# Nanobody mutations at the ribonuclease VapC interface

Target, bacterial ribonuclease VapC: MSGLKYILDTNIIIGLLKANPTAIALAESVRLDLGECAISQITRMELLGCKGISEAEESSIHQFLACCVVLMIDETVECEAIRFRKHSSLKLPDAIIAATAQVHNLNLLSLDERLVSQYERAVKDNR

Starting nanobody, numbered sequentially along the chain: QVQLQESGGGLVQPGGSLRLSCAASGFTSSFSPMGWFRQAPGKEREFVAASISRIGLANYADSVKGRFTISTDNAKNTVYLQMNSLNSGDTAVYYCAALEVRPGENVRTSGYAYWGQGTQVTVSS

This is the structural model for those sequences.
């Protein structure tokens, strides 16, 4: 809880778990400390709800989640996600991640450059 | 049966460095968070750091960020804690621990299933 700086989306987490060079380089560029990382409840659902997930993959995801803070979708996050859906082209899961980042004042860390750009623009417009 | 053995503790002057090791045996999982805790006399045991052995990523307590680095040697089933810029507040018995991960567990707050015997670190001028 204390000292959270980043919210991670599904694709960077998968990238890190699979040792994707781009994901590793991004994590290194910010000297990523998982104790400063949050994960949305929706991201946990996406990771664990993957069709055909093996027991080993599921275990790896649980171990990763244990090192981070999982943030729940409460009424405040829900309200902001609705606003993002109304005023941007974000799909609902991305709107929830963006809302969570805004509510908790976190930097979005993602391999999806469009999501990062849309989030940054949306944060400026909501100020 | 999982067994954890710490080593590398000792007496060091303020500003000095030490490297702790924790050798693990009997593990059935190659992907378990391993952590370091410490306990000073009369105080509660506190979290220091934890790592996911295969990814090279870690979770650090605020009091040690920037000074301590956790790392692993998976071939030897060993986790290390490099401690730099030591001060008197770092004096404690340091314990290695392994987490049995279940849904909703967190490396900082969960009950760890396996513990080493501890190694003393003393920082004194």
């Amino acid at each position: 809880m204390s000292g959270l700086k980043y919210i991670l989306d599904t694709n960077i987490i998968i990238g890190l778990l699979k040792a994707n060079p781009t994901a590793i380089a991004l994590a290194e560029s910010v000297r990523l400390d998982l104790g400063e990382c949050a994960i949305s409840q929706i991201t946990r659902m996406e990771l664990l709800g993957c069709k055909g997930i093996s027991e080993a993959e599921e275990s790896s995801i649980h171990q990763f989640l244990a090192c981070c803070v999982v943030l729940m979708i409460d009424e405040t996050v829900e309200c902001e996600a609705i606003r993002f859906r109304k005023h941007s082209s974000l799909k609902l899961p991305d709107a929830i991640i963006a809302a969570t980042a805004q509510v908790h004042n976190l930097n979005l860390l993602s391999l999806d450059e469009r999501l990062v750009s849309q989030y940054e623009r949306a944060v400026k417009d909501n100020r | 049966q999982v067994q954890l053995q710490e080593s590398g503790g000792g007496l060091v002057q303020p500003g000095g460095s030490l490297r702790l090791s924790c050798a693990a045996s009997g593990f059935t999982s190659s992907f378990s968070p391993m952590g370091w805790f410490r306990q000073a006399p009369g105080k509660e045991r506190e979290f220091v750091a934890a790592s996911i052995s295969r990814i090279g990523l870690a979770n650090y307590a605020d009091s040690v960020k920037g000074r301590f680095t956790i790392s692993t040697d998976n071939a030897k089933n060993t986790v290390y804690l490099q401690m730099n810029s030591l001060n008197s507040g770092d004096t404690a018995v340091y314990y290695c621990a392994a987490l049995e991960v279940r849904p909703g567990e967190n490396v900082r707050t969960s009950g760890y299933a396996y513990w080493g015997q501890g190694t003393q670190v003393t920082v004194s001028s």

All structures and binding effects, however plausible, were computed rather than measured.

## 1. A58Y

A58Y, in the binder's CDR2, was expected to weaken the complex greatly. A58 had formed a backbone-to-backbone hydrogen bond with target loop residue L34, whereas the mutant could not be placed reliably on the target. A bulky ring may have disturbed this close approach of the main chains. The starting sequence remained the working design.

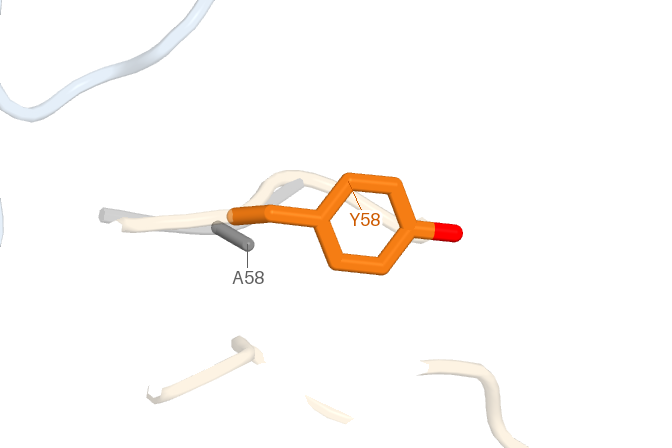
Close-up of A58Y, with no target residue near enough to draw; close-ups show old side chains in gray, new ones in orange and target residues in blue. Dashes in these pictures mark polar contacts in a single prediction; some don't hold up in repeat predictions, and the text doesn't count them.

## 2. S32Y and P33V

The CDR1 substitutions S32Y and P33V enhanced predicted affinity. Y32 only grazed target Q63, losing the backbone hydrogen bond made by S32, while V33 rested against Q63 as proline had. Binder F31 gained contact with target S59, and binder N106 lost its hydrogen bond to the target A66 backbone. These contacts did not clearly explain the gain. Both mutations entered the working design.

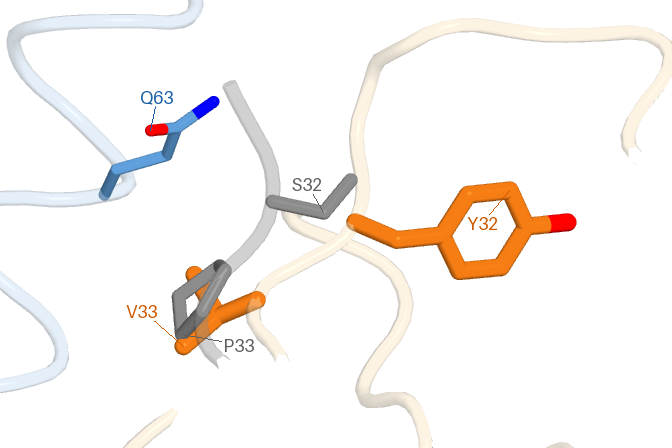
S32Y and P33V beside target Q63.

## 3. S30V and L57Y

With S30V in CDR1 and L57Y in CDR2, binding was predicted to be far looser than in the working design. V30 made a backbone hydrogen bond to target Q63, which serine had only brushed. Y57 kept leucine's contacts with target L16 and L34, but the binder shifted. This hydrophobic patch may have suited a larger, partly polar ring poorly, although S30V could also have been responsible. Neither mutation was kept.

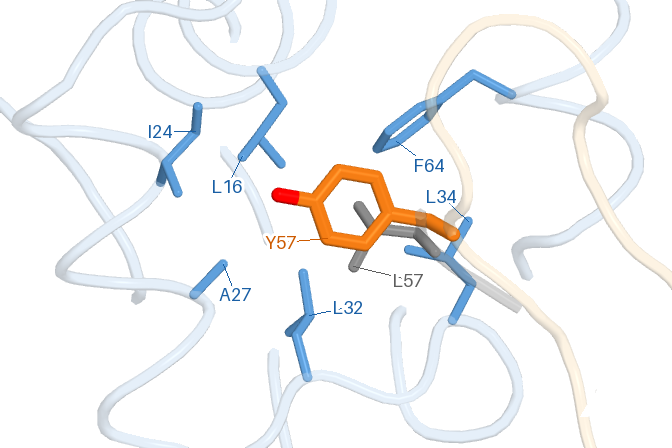
L57Y among target L16, L32, L34 and F64.

## 4. S30L and E105L

Given S30L and the CDR3 mutation E105L, the mutant was expected to fall far short of the working design in binding. L30 lost serine's slight contact with target Q63, and L105, like glutamate, only skimmed target A66. The binder moved, with its F31 meeting target Q63 and its V33 leaving it. Both leucines apparently added hydrophobic surface with little to bury it against, and both were discarded.

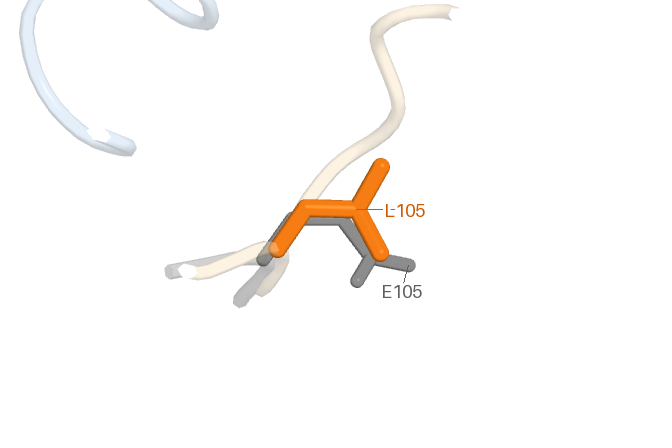
E105L, with no target residue near enough to draw.

## 5. Y32S and L57T

The reversion Y32S, together with L57T, was expected to weaken the complex severely. Y32 had lain at the edge of target Q63 and L57 against target L16 and L34, but the mutant gave no dependable binding arrangement. The shorter, more polar threonine may have covered those target leucines poorly, though its effect was not separated from the reversion's. The working design was unchanged.

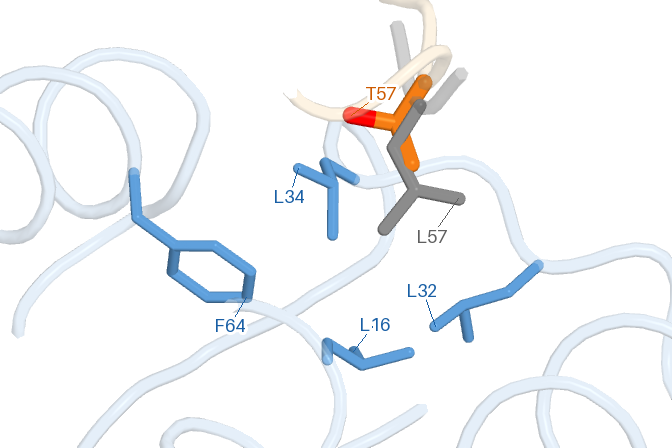
L57T near target L16, L32, L34 and F64.

## 6. V107I

The CDR3 substitution V107I sharply reduced predicted affinity. Like valine, isoleucine lay against target helix residues A66 and C67 and made a backbone-to-backbone hydrogen bond with A66. The contacts therefore did not explain the loss, although a snug site might not tolerate even one extra carbon. V107 was retained.

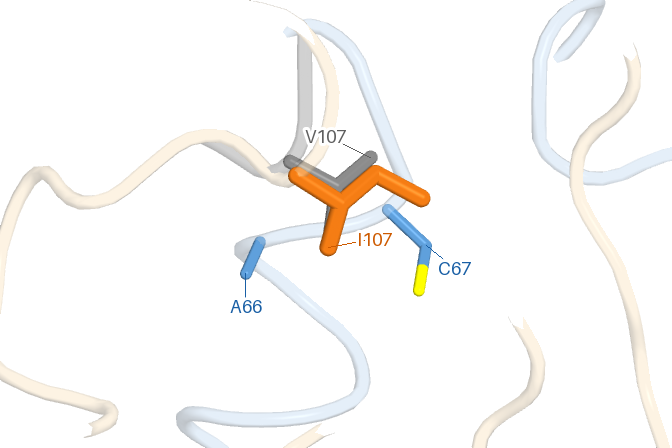
V107I against target A66 and C67.

## 7. N106K

N106K, also in CDR3, was modelled as binding much more loosely than the working design. Lysine preserved the hydrogen bond to the target C68 backbone and added contact with target A66. Binder F31 gained contact with target S60, but framework residue Y60 lost its backbone hydrogen bond to target D33. That distant loss may have outweighed the gains, and the mutation was dropped.

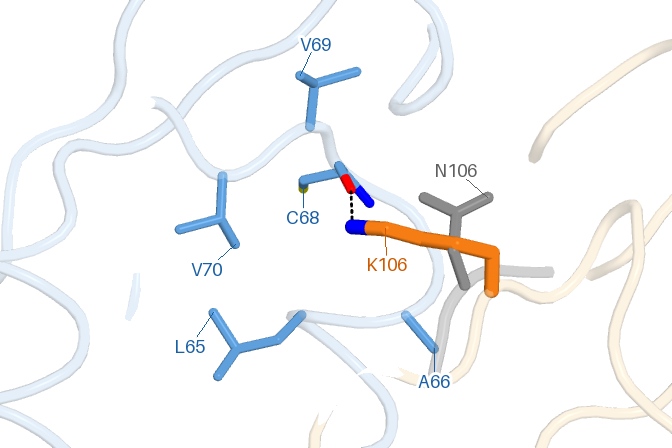
N106K near target L65, A66 and C68.

## 8. P103W

Given P103W in CDR3, the mutant was expected to surpass the working design in binding. Proline had rested on target H62, whereas tryptophan reached target helix residues R44 and L48. Its broad indole ring probably suited both the arginine's long, flat-ended side chain and the nonpolar leucine. Binder S30 also gained a backbone hydrogen bond to target S59, and binder F31 met target E55. P103W joined the working design.

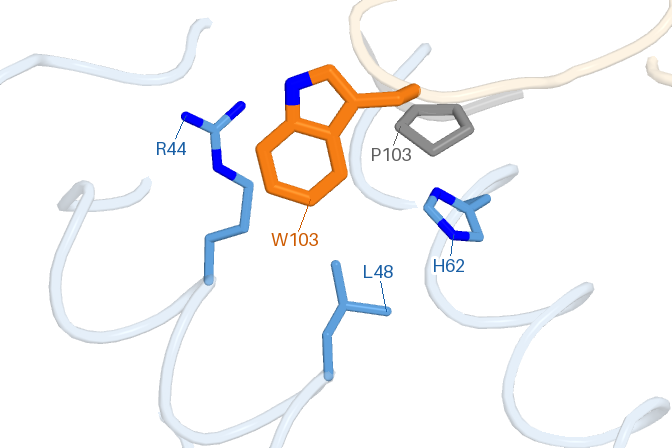
P103W with target R44, L48 and H62.

## 9. R108W

R108W, in CDR3, was expected to destabilize the complex markedly. Arginine had made only marginal contact with target G35, yet the mutant had no reliable position on the target. So slight a contact did not account for the result, though a rigid ring beside binder V107 may have crowded the interface or reshaped the loop. R108 was retained.

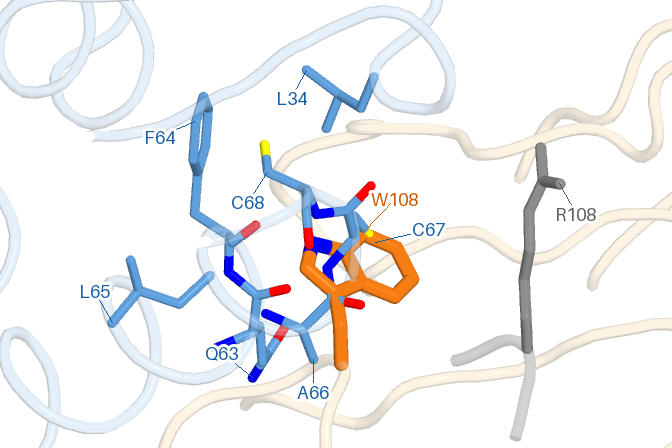
R108W laid onto the earlier design's pose, near target L34 and Q63 through C68.

## 10. S53V and V107Y

S53V in CDR2, combined with V107Y, greatly reduced predicted affinity. S53 had just reached target Q63, while V107 had sat against target A66 and C67. No trustworthy complex emerged for the mutant. As with V107I, the result suggested little spare room at position 107, although S53V may have contributed. Neither mutation was carried forward.

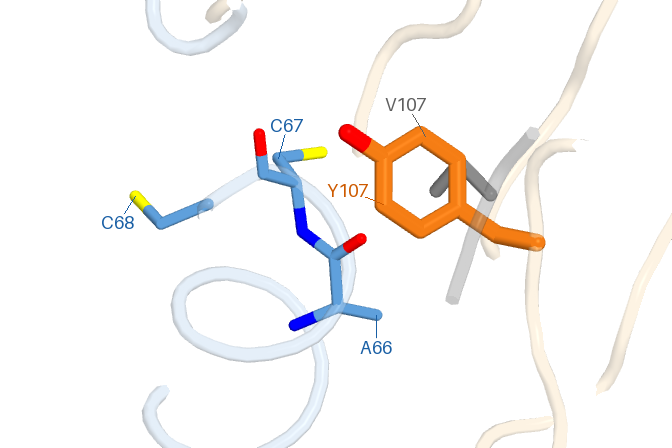
V107Y laid onto the earlier design's pose, beside target A66, C67 and C68.

## 11. V33D and N59G

V33D with the CDR2 mutation N59G gave far looser predicted binding than the working design. V33 had contacted target Q63, and N59 had lain against target G35 while hydrogen bonding to the target C67 backbone. The mutant's placement was uncertain. Aspartate put a charge at a packing site and glycine removed the side chain altogether, so either could have been costly. Both were discarded.

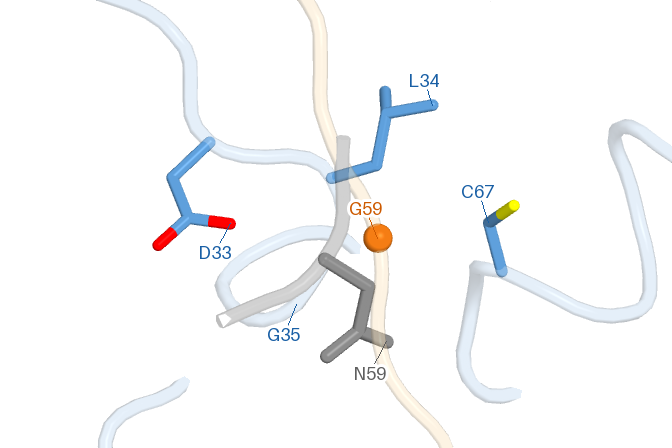
N59G near target D33, L34, G35 and C67.

## 12. N106Q

Given N106Q, the mutant was expected to bind far less well than the working design. N106 by then touched target A66 and C68 only lightly, yet glutamine yielded no convincing binding arrangement. Those contacts explained little, but together with N106K the result suggested that longer side chains fitted this part of CDR3 poorly. N106 was retained.

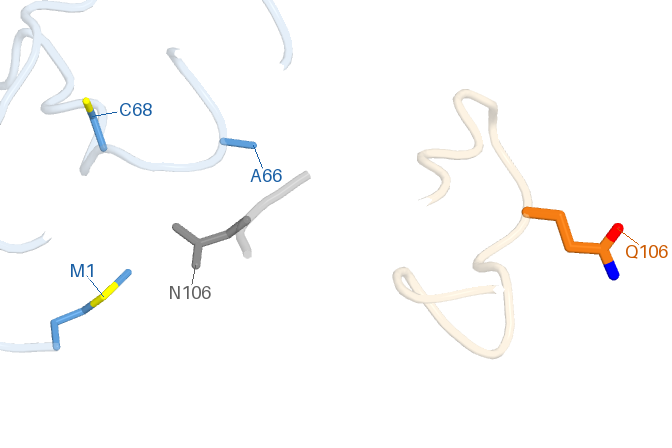
N106Q laid onto the earlier design's pose, near target M1, A66 and C68.

## 13. N59R and W103Y

N59R and W103Y together were expected to weaken the complex substantially. R59 kept the contact with target G35 and the hydrogen bond to the target C67 backbone, and also packed against C67. Y103 stayed against target R44 and L48, adding a hydrogen bond to R44. Binder I55 gained contact with target L16, while binder Y60 stopped packing against target D33. That loss or the smaller ring may have mattered, but the contacts gave no clear cause. Neither mutation was kept.

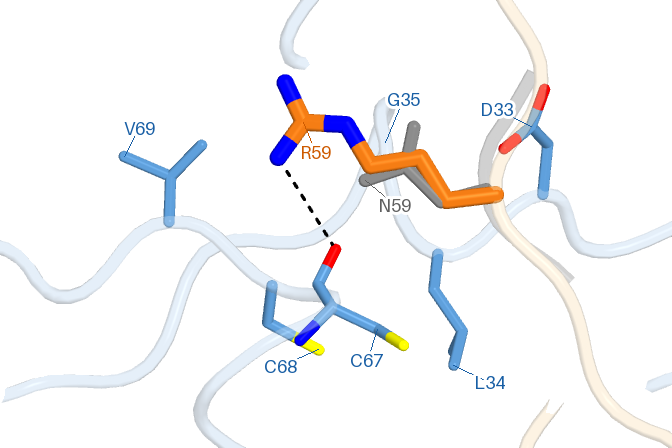
N59R near target D33, L34, G35 and C67.

## 14. F31S and V101P

The substitutions F31S in CDR1 and V101P in CDR3 enhanced predicted affinity. F31 had lain against target E55 and S59, whereas serine only brushed target S59 and Q63. P101 kept valine's contacts with target H62 and Q63. Binder N59 gained contact with target L34, and binder S30 lost its hydrogen bond to target S59. Proline may have stiffened CDR3, and serine may have suited the polar surface better, but neither was tested alone. Both entered the working design.

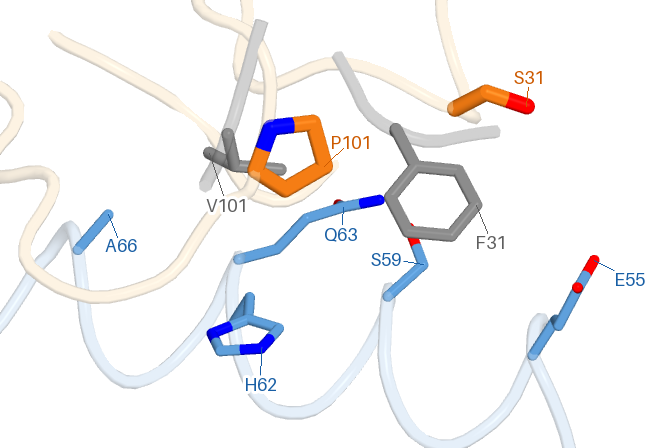
F31S and V101P near target E55, S59, H62 and Q63.

## 15. A58L and E105D

With A58L and E105D, binding was predicted to be much looser than in the working design. L58 kept the backbone hydrogen bond with target L34, and D105, like glutamate, only grazed target L65 and A66. Binder L57 gained contact with target F64, but binder I55 lost it, and binder N59 left target L34. As with A58Y, bulk at position 58 may have unsettled CDR2, though E105D could have shared the cost. Both were discarded.

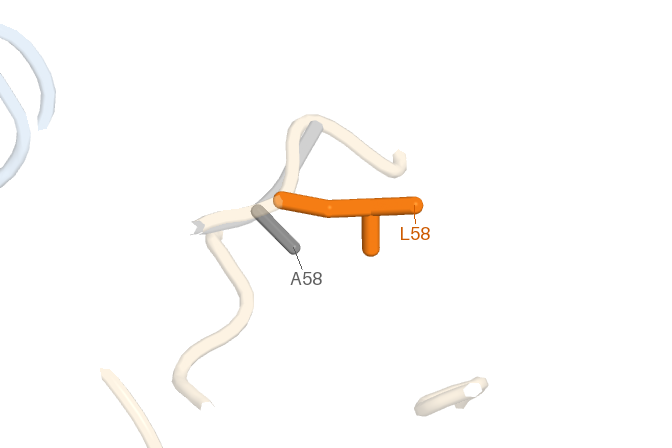
A58L, with no target residue near enough to draw.

## Final design and target preferences

The best design was mutant 14, which carried F31S, S32Y, P33V, V101P and P103W. Its interface was modelled with confidence, and it was predicted to bind far better than the starting nanobody.

Final sequence: QVQLQESGGGLVQPGGSLRLSCAASGFTSSSYVMGWFRQAPGKEREFVAASISRIGLANYADSVKGRFTISTDNAKNTVYLQMNSLNSGDTAVYYCAALEPRWGENVRTSGYAYWGQGTQVTVSS

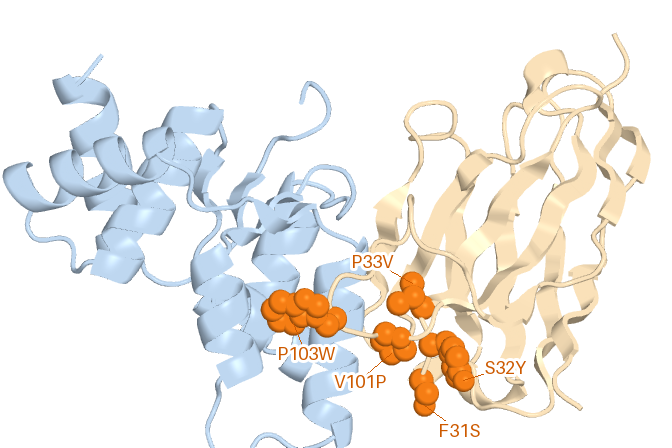
The final complex, with the target in pale blue, the binder in pale orange and side chains differing from the start as orange spheres.

The predictions favored aliphatic side chains at binder positions 52, 55 and 57, covering the hydrophobic patch of target L16, L17, L34, F64 and C67. Beside it, binder A58 hydrogen bonded to the target L34 backbone and binder N59 to the target C67 backbone. In the framework, Y60 held target D33, and the positive K65 formed salt bridges with target D33 and E36, although neither framework position was varied.

Along the target helix containing H62 and Q63, the predictions favored compact binder residues V33 and P101, with binder S30 hydrogen bonding to Q63 through its backbone. Binder N106 bonded to the target C68 backbone, and binder V107 fitted against target A66 and C67. The only gain traced to a single mutation came from a large aromatic, W103, which covered target R44, L48 and H62.

The predictions disfavored larger side chains at binder positions 58, 106 and 107, and tryptophan at 108. Replacing binder S30, L57, N59 or E105 also fared poorly, but only in paired mutations. Overall, they favored preserving the close backbone contacts and adding bulk where it could reach further target surface.